The target is a surface antigen domain-containing protein from Hyphomicrobiales, or possibly one domain of it: MDDEDRRRAYEAQMAALETGRSGAPVSWRNPDSGRYGTIVPGPAYDQGGHNCRQFTHTIYIDGTPQTARGTACRNPDGSWTPVG

The starting design is a 94-residue minibinder: SLENKVDDVMYEMGLTISQYIASNPKLDAEEVKEIFEDFYEDMKEKAKKVKSLKEVFEGDKTEEFYKKLKKVLSDKAVKEIKNKGISSINKLEQ

Co-folded model of the target and the binder:
Amino acid sequence: MDDEDRRRAYEAQMAALETGRSGAPVSWRNPDSGRYGTIVPGPAYDQGGHNCRQFTHTIYIDGTPQTARGTACRNPDGSWTPVG
Amino acid sequence: SLENKVDDVMYEMGLTISQYIASNPKLDAEEVKEIFEDFYEDMKEKAKKVKSLKEVFEGDKTEEFYKKLKKVLSDKAVKEIKNKGISSINKLEQ
């Protein structure tokens, strides 16, 4: 992935975590590289007073899907930090 | 709670749907998302009115959801999505 891919993926991931419904896909696409992906946020849950969510990110690179799973928690300033 | 179980079922179905979106760049991902979110709202509302997770996912709104998905996805994709939903429901109702 190039830097533009990463920026678009990050924006989609933040949108999915902040406003996405559980299981609702948030897609991104880089028209210059032709790469694209989908983030699927999981149910929100409380962990130590923090709002946390699992997520799955699938990226399509050169005809091959690649999947990453993670968990992120919402910081007091509104940003999300990966924790797993 | 029944609403939390709805969230779990919808997550499993959404993961399956996302695999089809990721593998098919011609697919209208925004249309699929809108269909999914409308269904999600219907299921959350029904969860307030019924006693079991199976009852939530039975009925006209669920059949409308699968019909809409068939127009955007394939029959095979919709069958897999439905099977994931049923499996998730059965597991959570133990």

The site is a patch of target β-strands, including Y36 to P43 and Q54 to Y60, bordered by a loop running from R21 to P25. The binder's first helix lies across the strands and reaches the loop, while its second helix runs beside the loop. Each mutant is compared with the template, meaning the best design so far. All structures and outcomes here come from computed models of the complex, and none is measured.

The first mutation, E37R, reverses a charge on helix 2, where the glutamate rests against target R21. The mutant comes out far behind in the prediction, with no reliable placement on the target. A likely reason is that an acidic side chain suits the positive R21, whereas another arginine repels it.

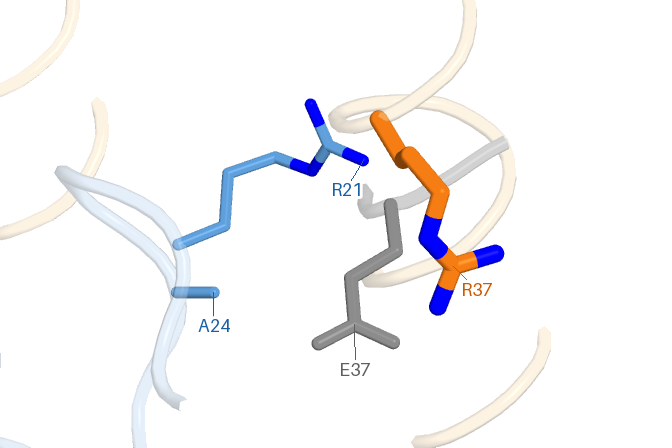
E37R, with the old side chain in gray, the new one in orange and target R21 and A24 in blue. Only one of the repeated predictions is pictured each time, with dashes for its possible hydrogen bonds; the text counts only contacts that most of the models share.

On helix 1, Y11I replaces a tyrosine that lies along target V40, P41, G42 and P43 and hydrogen bonds to target T56. The prediction puts this mutant far behind and leaves its position uncertain. Isoleucine is hydrophobic, but it probably cannot cover this stretch as a flat ring does, and it has no hydroxyl to offer.

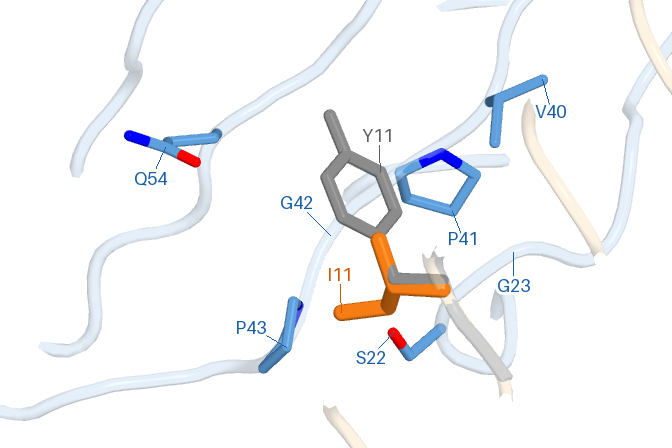
Y11I laid onto the template's pose, near target S22, G23 and V40 to P43.

K33A shortens a helix 2 lysine that only grazes target P25 and V26. It comes out behind, and the complex is no longer modelled with confidence. Such light contacts explain little, though the lysine's long carbon chain may give the loop some useful cover.

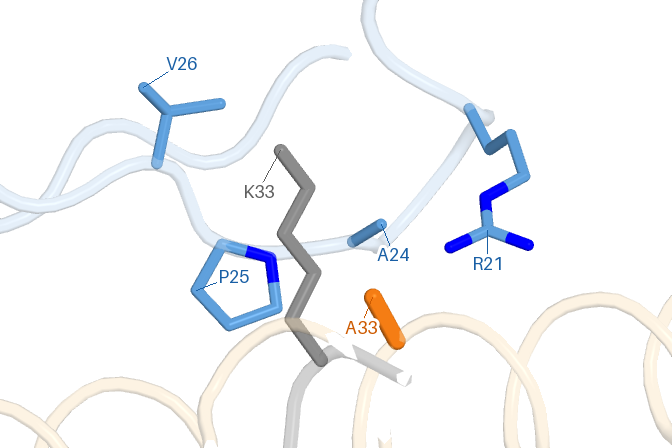
K33A beside target A24, P25 and V26.

Y11N puts a small polar amide in place of the ring that spans target V40 to P43 and bonds to T56. This mutant falls far behind the template, without a dependable binding mode. Asparagine can form hydrogen bonds, but it presumably lacks the reach and surface area this position calls for.

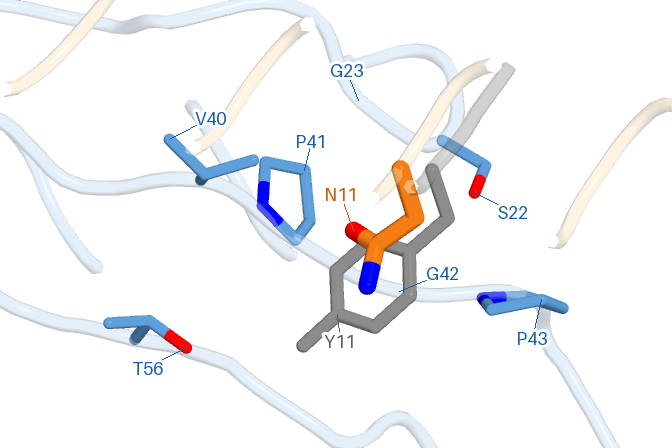
Y11N with target V40 to P43 and T56.

G14S adds a small side chain to helix 1, where glycine makes only faint contact with target G23 and V40. In the prediction it lands far behind, and no trustworthy arrangement emerges. A glycine with little contact can still matter: having no side chain may be what lets the helix sit so close to the target.

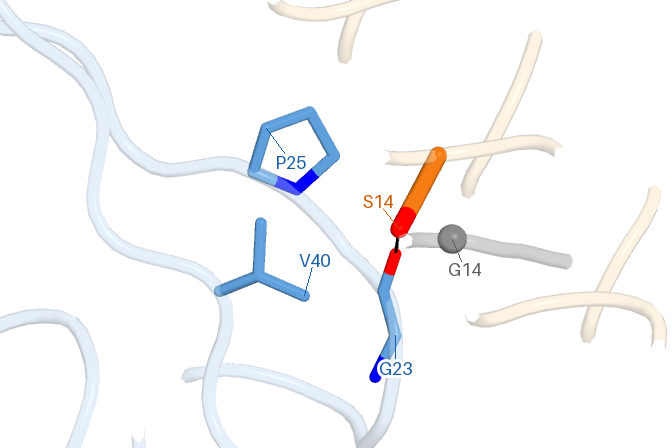
G14S near target G23, P25 and V40.

Farther along helix 1, I21V trims one carbon from an isoleucine that leans on target P25. The valine version comes out behind, and its docking is uncertain. Proline's ring offers a nonpolar surface, which the shorter side chain may struggle to reach.

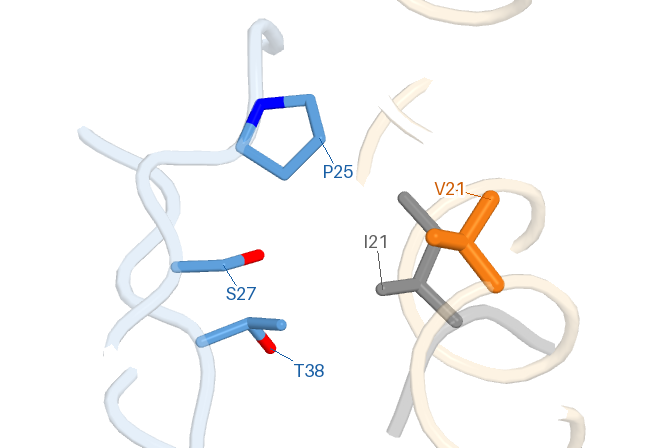
I21V with target P25, S27 and T38.

A29Y installs a large aromatic residue on helix 2, where alanine just brushes target S27. The prediction places it behind the template and cannot settle on a complex. The rigid ring could be too bulky for this edge of the interface.

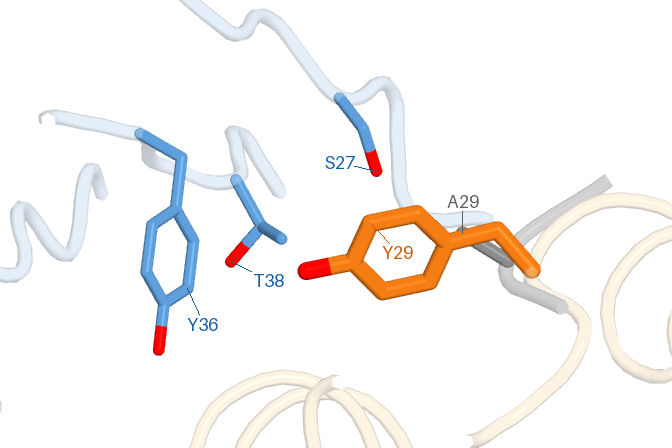
A29Y near target S27, Y36 and T38.

K33Y swaps the lysine skimming target P25 and V26 for a tyrosine. This mutant comes out behind, with no convincing fit to the target. Aromatic rings often stack well on proline, but the geometry here may call for a more flexible chain.

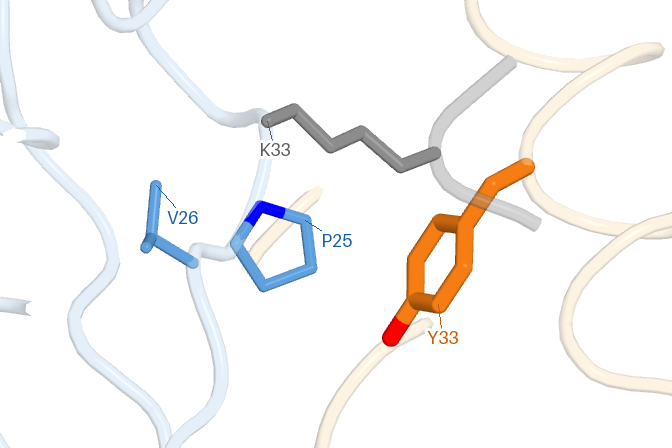
K33Y beside target P25 and V26.

Y40K replaces the helix 2 tyrosine that sits against target R21 and S22. It ends up far behind in the prediction, and the binder cannot be placed reliably. The change removes a broad packing surface and brings a positive charge near the target's arginine, and either could account for the loss.

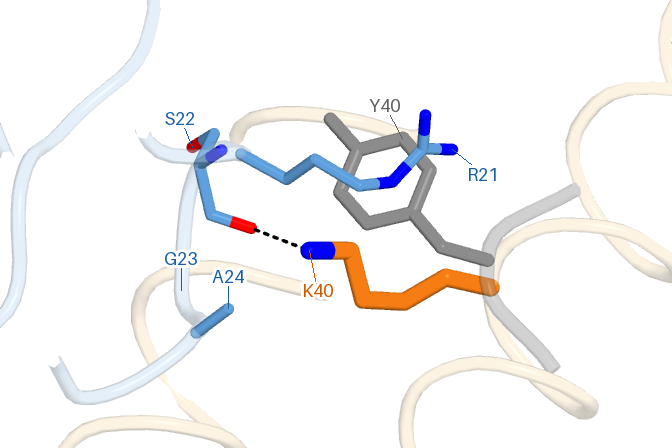
Y40K alongside target R21 to A24.

G14N introduces an amide where the binder's glycine passes close to target G23 and V40. The result is far behind the template, with the bound arrangement in doubt. As with serine, lack of room seems the simplest explanation.

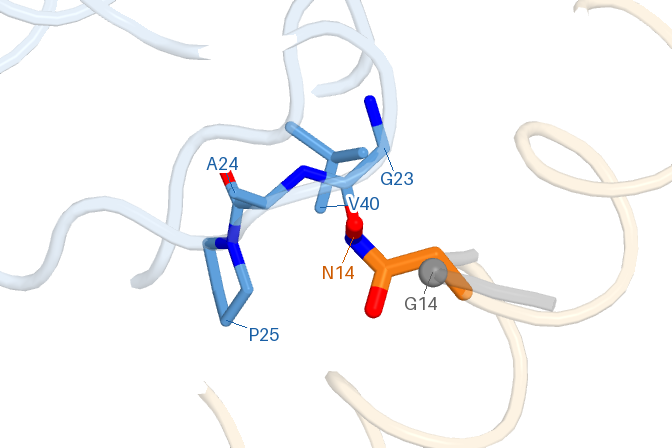
G14N with target G23, A24, P25 and V40.

A29L tries an aliphatic side chain in place of the alanine that lightly meets target S27. It comes out about level in the prediction and is not kept. Leucine makes only glancing contact with target P25 and S27, so it appears to fit more easily than tyrosine while adding little.

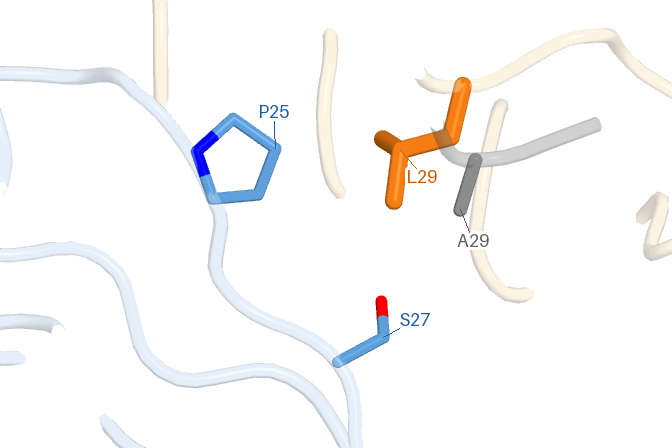
A29L near target P25 and S27.

K33L removes the charge from the binder residue at the fringe of target P25 and V26. Mutant and template finish roughly even, so lysine stays. The leucine does settle against target A24 and P25, a reminder that closer contact need not improve a design. Taken with alanine and tyrosine, it suggests that this position prefers a fairly long, nonaromatic chain, charged or not.

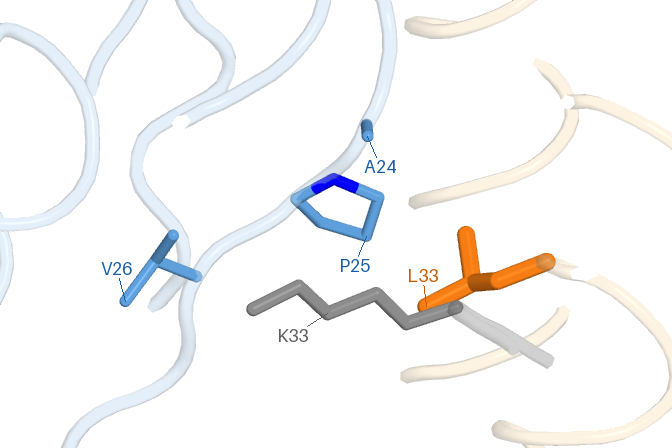
K33L beside target A24, P25 and V26.

G14F places a phenyl ring at the glycine that approaches target G23 and V40. The prediction leaves it far behind, with no credible docking. Small polar and large hydrophobic replacements have now fared alike, which points to a shortage of space whatever the chemistry.

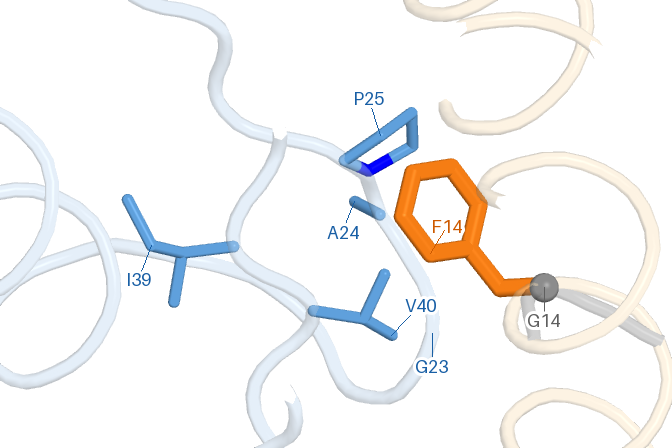
G14F laid onto the template's pose, near target G23 to P25, I39 and V40.

L15I changes the branching of a helix 1 side chain that presses on target V40 and T56. This mutant comes out ahead in the prediction and becomes the template. The isoleucine itself only brushes target V40, T56 and R69, but binder S18 now rests against target T38. The altered shape may let the helix seat better, with the benefit appearing one turn away.

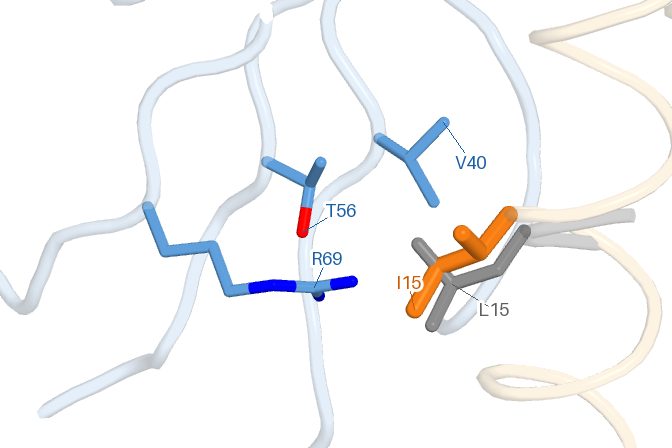
L15I with target V40, T56 and R69.

On the L15I template, I21Y enlarges the residue lying against target P25. It comes out behind. The tyrosine still contacts that proline and binder E12 gains a salt bridge to target R69, but binder S18 loses its contact with target T38. Perhaps the ring shifts the helix; since valine also trails, isoleucine looks well sized for this spot.

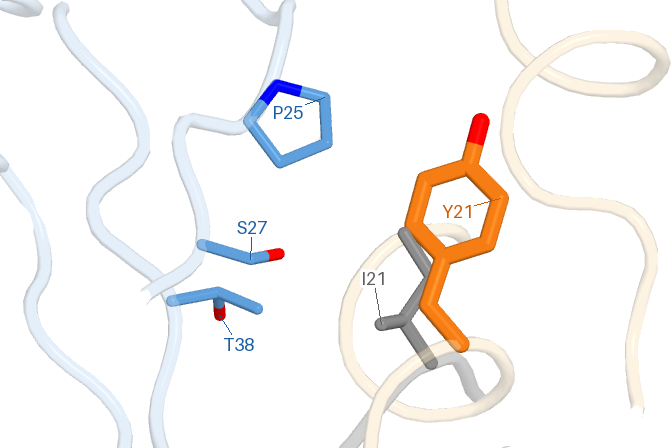
I21Y near target P25, S27 and T38.

A22I adds bulk near the end of helix 1, where alanine touches target Y60 and makes a backbone hydrogen bond to target Y36. The prediction puts it far ahead, and it joins L15I in the template. Isoleucine keeps the hydrogen bond and spreads over target Y36, G37, T58, I59 and Y60. It probably fills a largely nonpolar hollow that alanine leaves mostly empty.

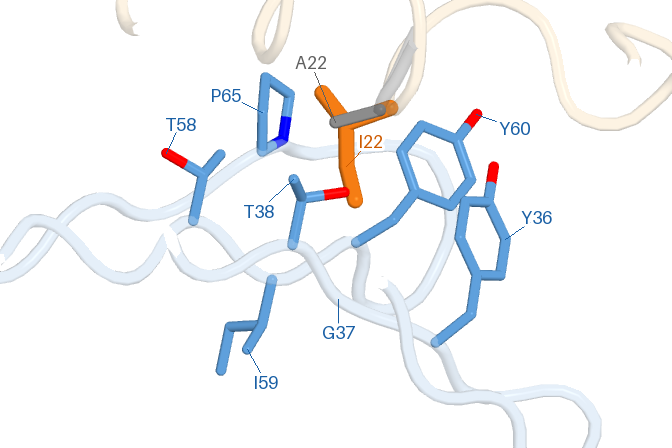
A22I among target Y36, G37, T58, I59 and Y60.

M10T puts a short polar residue on helix 1, in place of a methionine that scarcely reaches target S22 and G23. It comes out ahead, making L15I/A22I/M10T the template. The threonine hydrogen bonds to the backbone of target S22, and binder K33 now lies against target P25. An exposed loop backbone plausibly gains more from a well-placed hydroxyl than from a long, flexible hydrophobic chain.

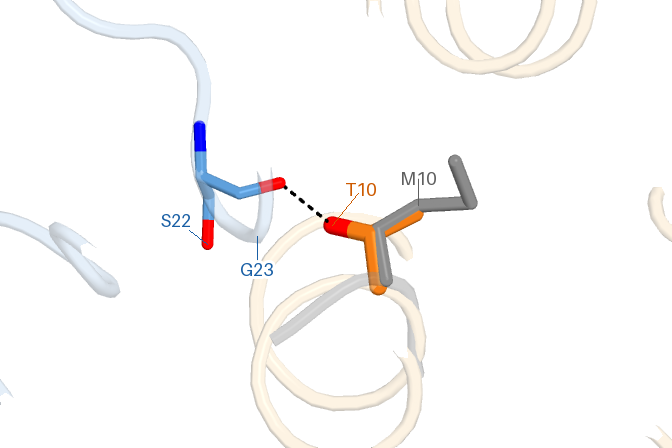
M10T beside target S22 and G23.

Y11I is now made on this template, where the tyrosine contacts target V40 to P43, Q54 and F55, and hydrogen bonds to target T56 and the F55 backbone. The mutant comes out far behind in the prediction. Isoleucine reaches only target S22, G42 and P43 and loses those hydrogen bonds. Binder D7 also loses its backbone bond to target S22, and binder K33 leaves target P25. Target T38 gains a hydrogen bond from binder S18 and contact with binder I21, but these apparently cannot replace a ring that bridges neighbouring strands.

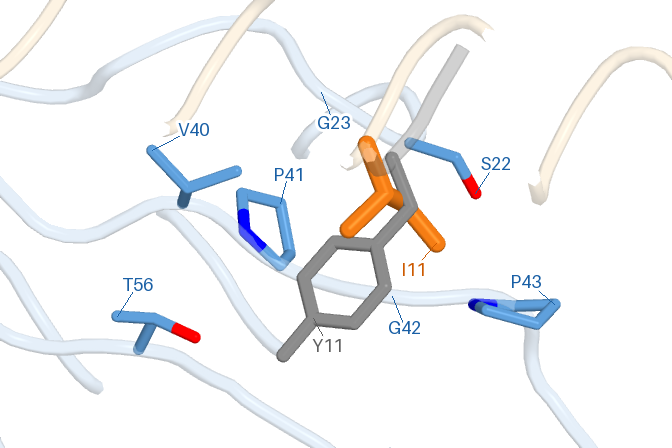
Y11I with target S22, V40 to P43 and T56.

S18Y puts a large ring on helix 1 where serine nestles against target T38. The prediction has it far behind. The tyrosine meets target P25 instead, while binder I21 loses that proline and binder I22 loses both its packing and its backbone bond with target Y36. Binder K33 gains a hydrogen bond to the target P25 backbone and binder E37 gains contact with target A24. The ring likely wedges the end of helix 1 out of place, costing more than those gains return.

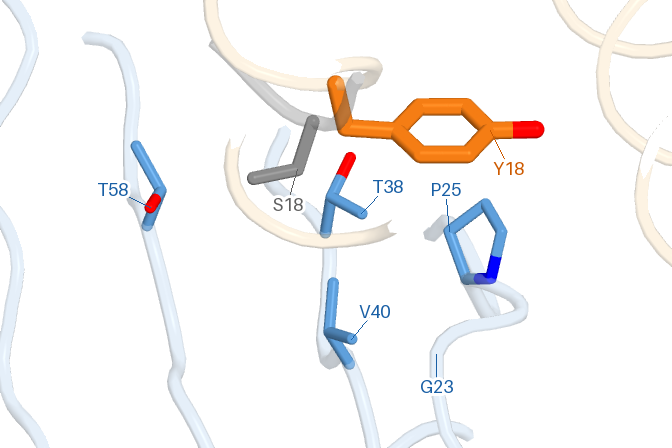
S18Y near target P25, T38 and V40.

The best design overall is M10T/L15I/A22I, which comes out far ahead of the start in the prediction and has a confidently modelled interface: SLENKVDDVTYEMGITISQYIISNPKLDAEEVKEIFEDFYEDMKEKAKKVKSLKEVFEGDKTEEFYKKLKKVLSDKAVKEIKNKGISSINKLEQ

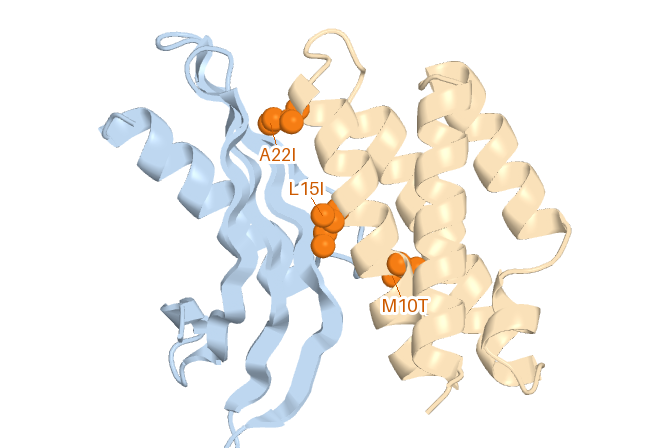
The final complex, with the target in pale blue, the binder in pale orange and the M10T/L15I/A22I side chains as orange spheres.

Against this target, the predictions favor a helix anchored on the strands by a tyrosine at binder position 11 and an isoleucine at 22. The tyrosine covers target V40 to P43 and hydrogen bonds to target F55 and T56, while the isoleucine occupies the patch between target Y36 and Y60. Between these anchors, the binder does best with glycine at 14, isoleucine at 15 by target T56, a small residue such as serine at 18 over target T38, and isoleucine at 21 against target P25.

Along the target loop, they favor threonine at binder position 10 to bond with the backbone of target S22, and glutamate at 37 and tyrosine at 40 around target R21. The final model also has binder F36 against target G23 and A24, binder D7 at target S22, and salt bridges from binder E41 to target R21 and binder E12 to target R69, though no mutant tests these residues directly. Binder positions 29 and 33 tolerate leucine without gain. The changes to avoid in the binder, as predicted, are positive charge at 37 or 40, a side chain at 14, loss of the ring at 11, shortening 21 to valine or 33 to alanine, and tyrosine at 18, 21, 29 or 33.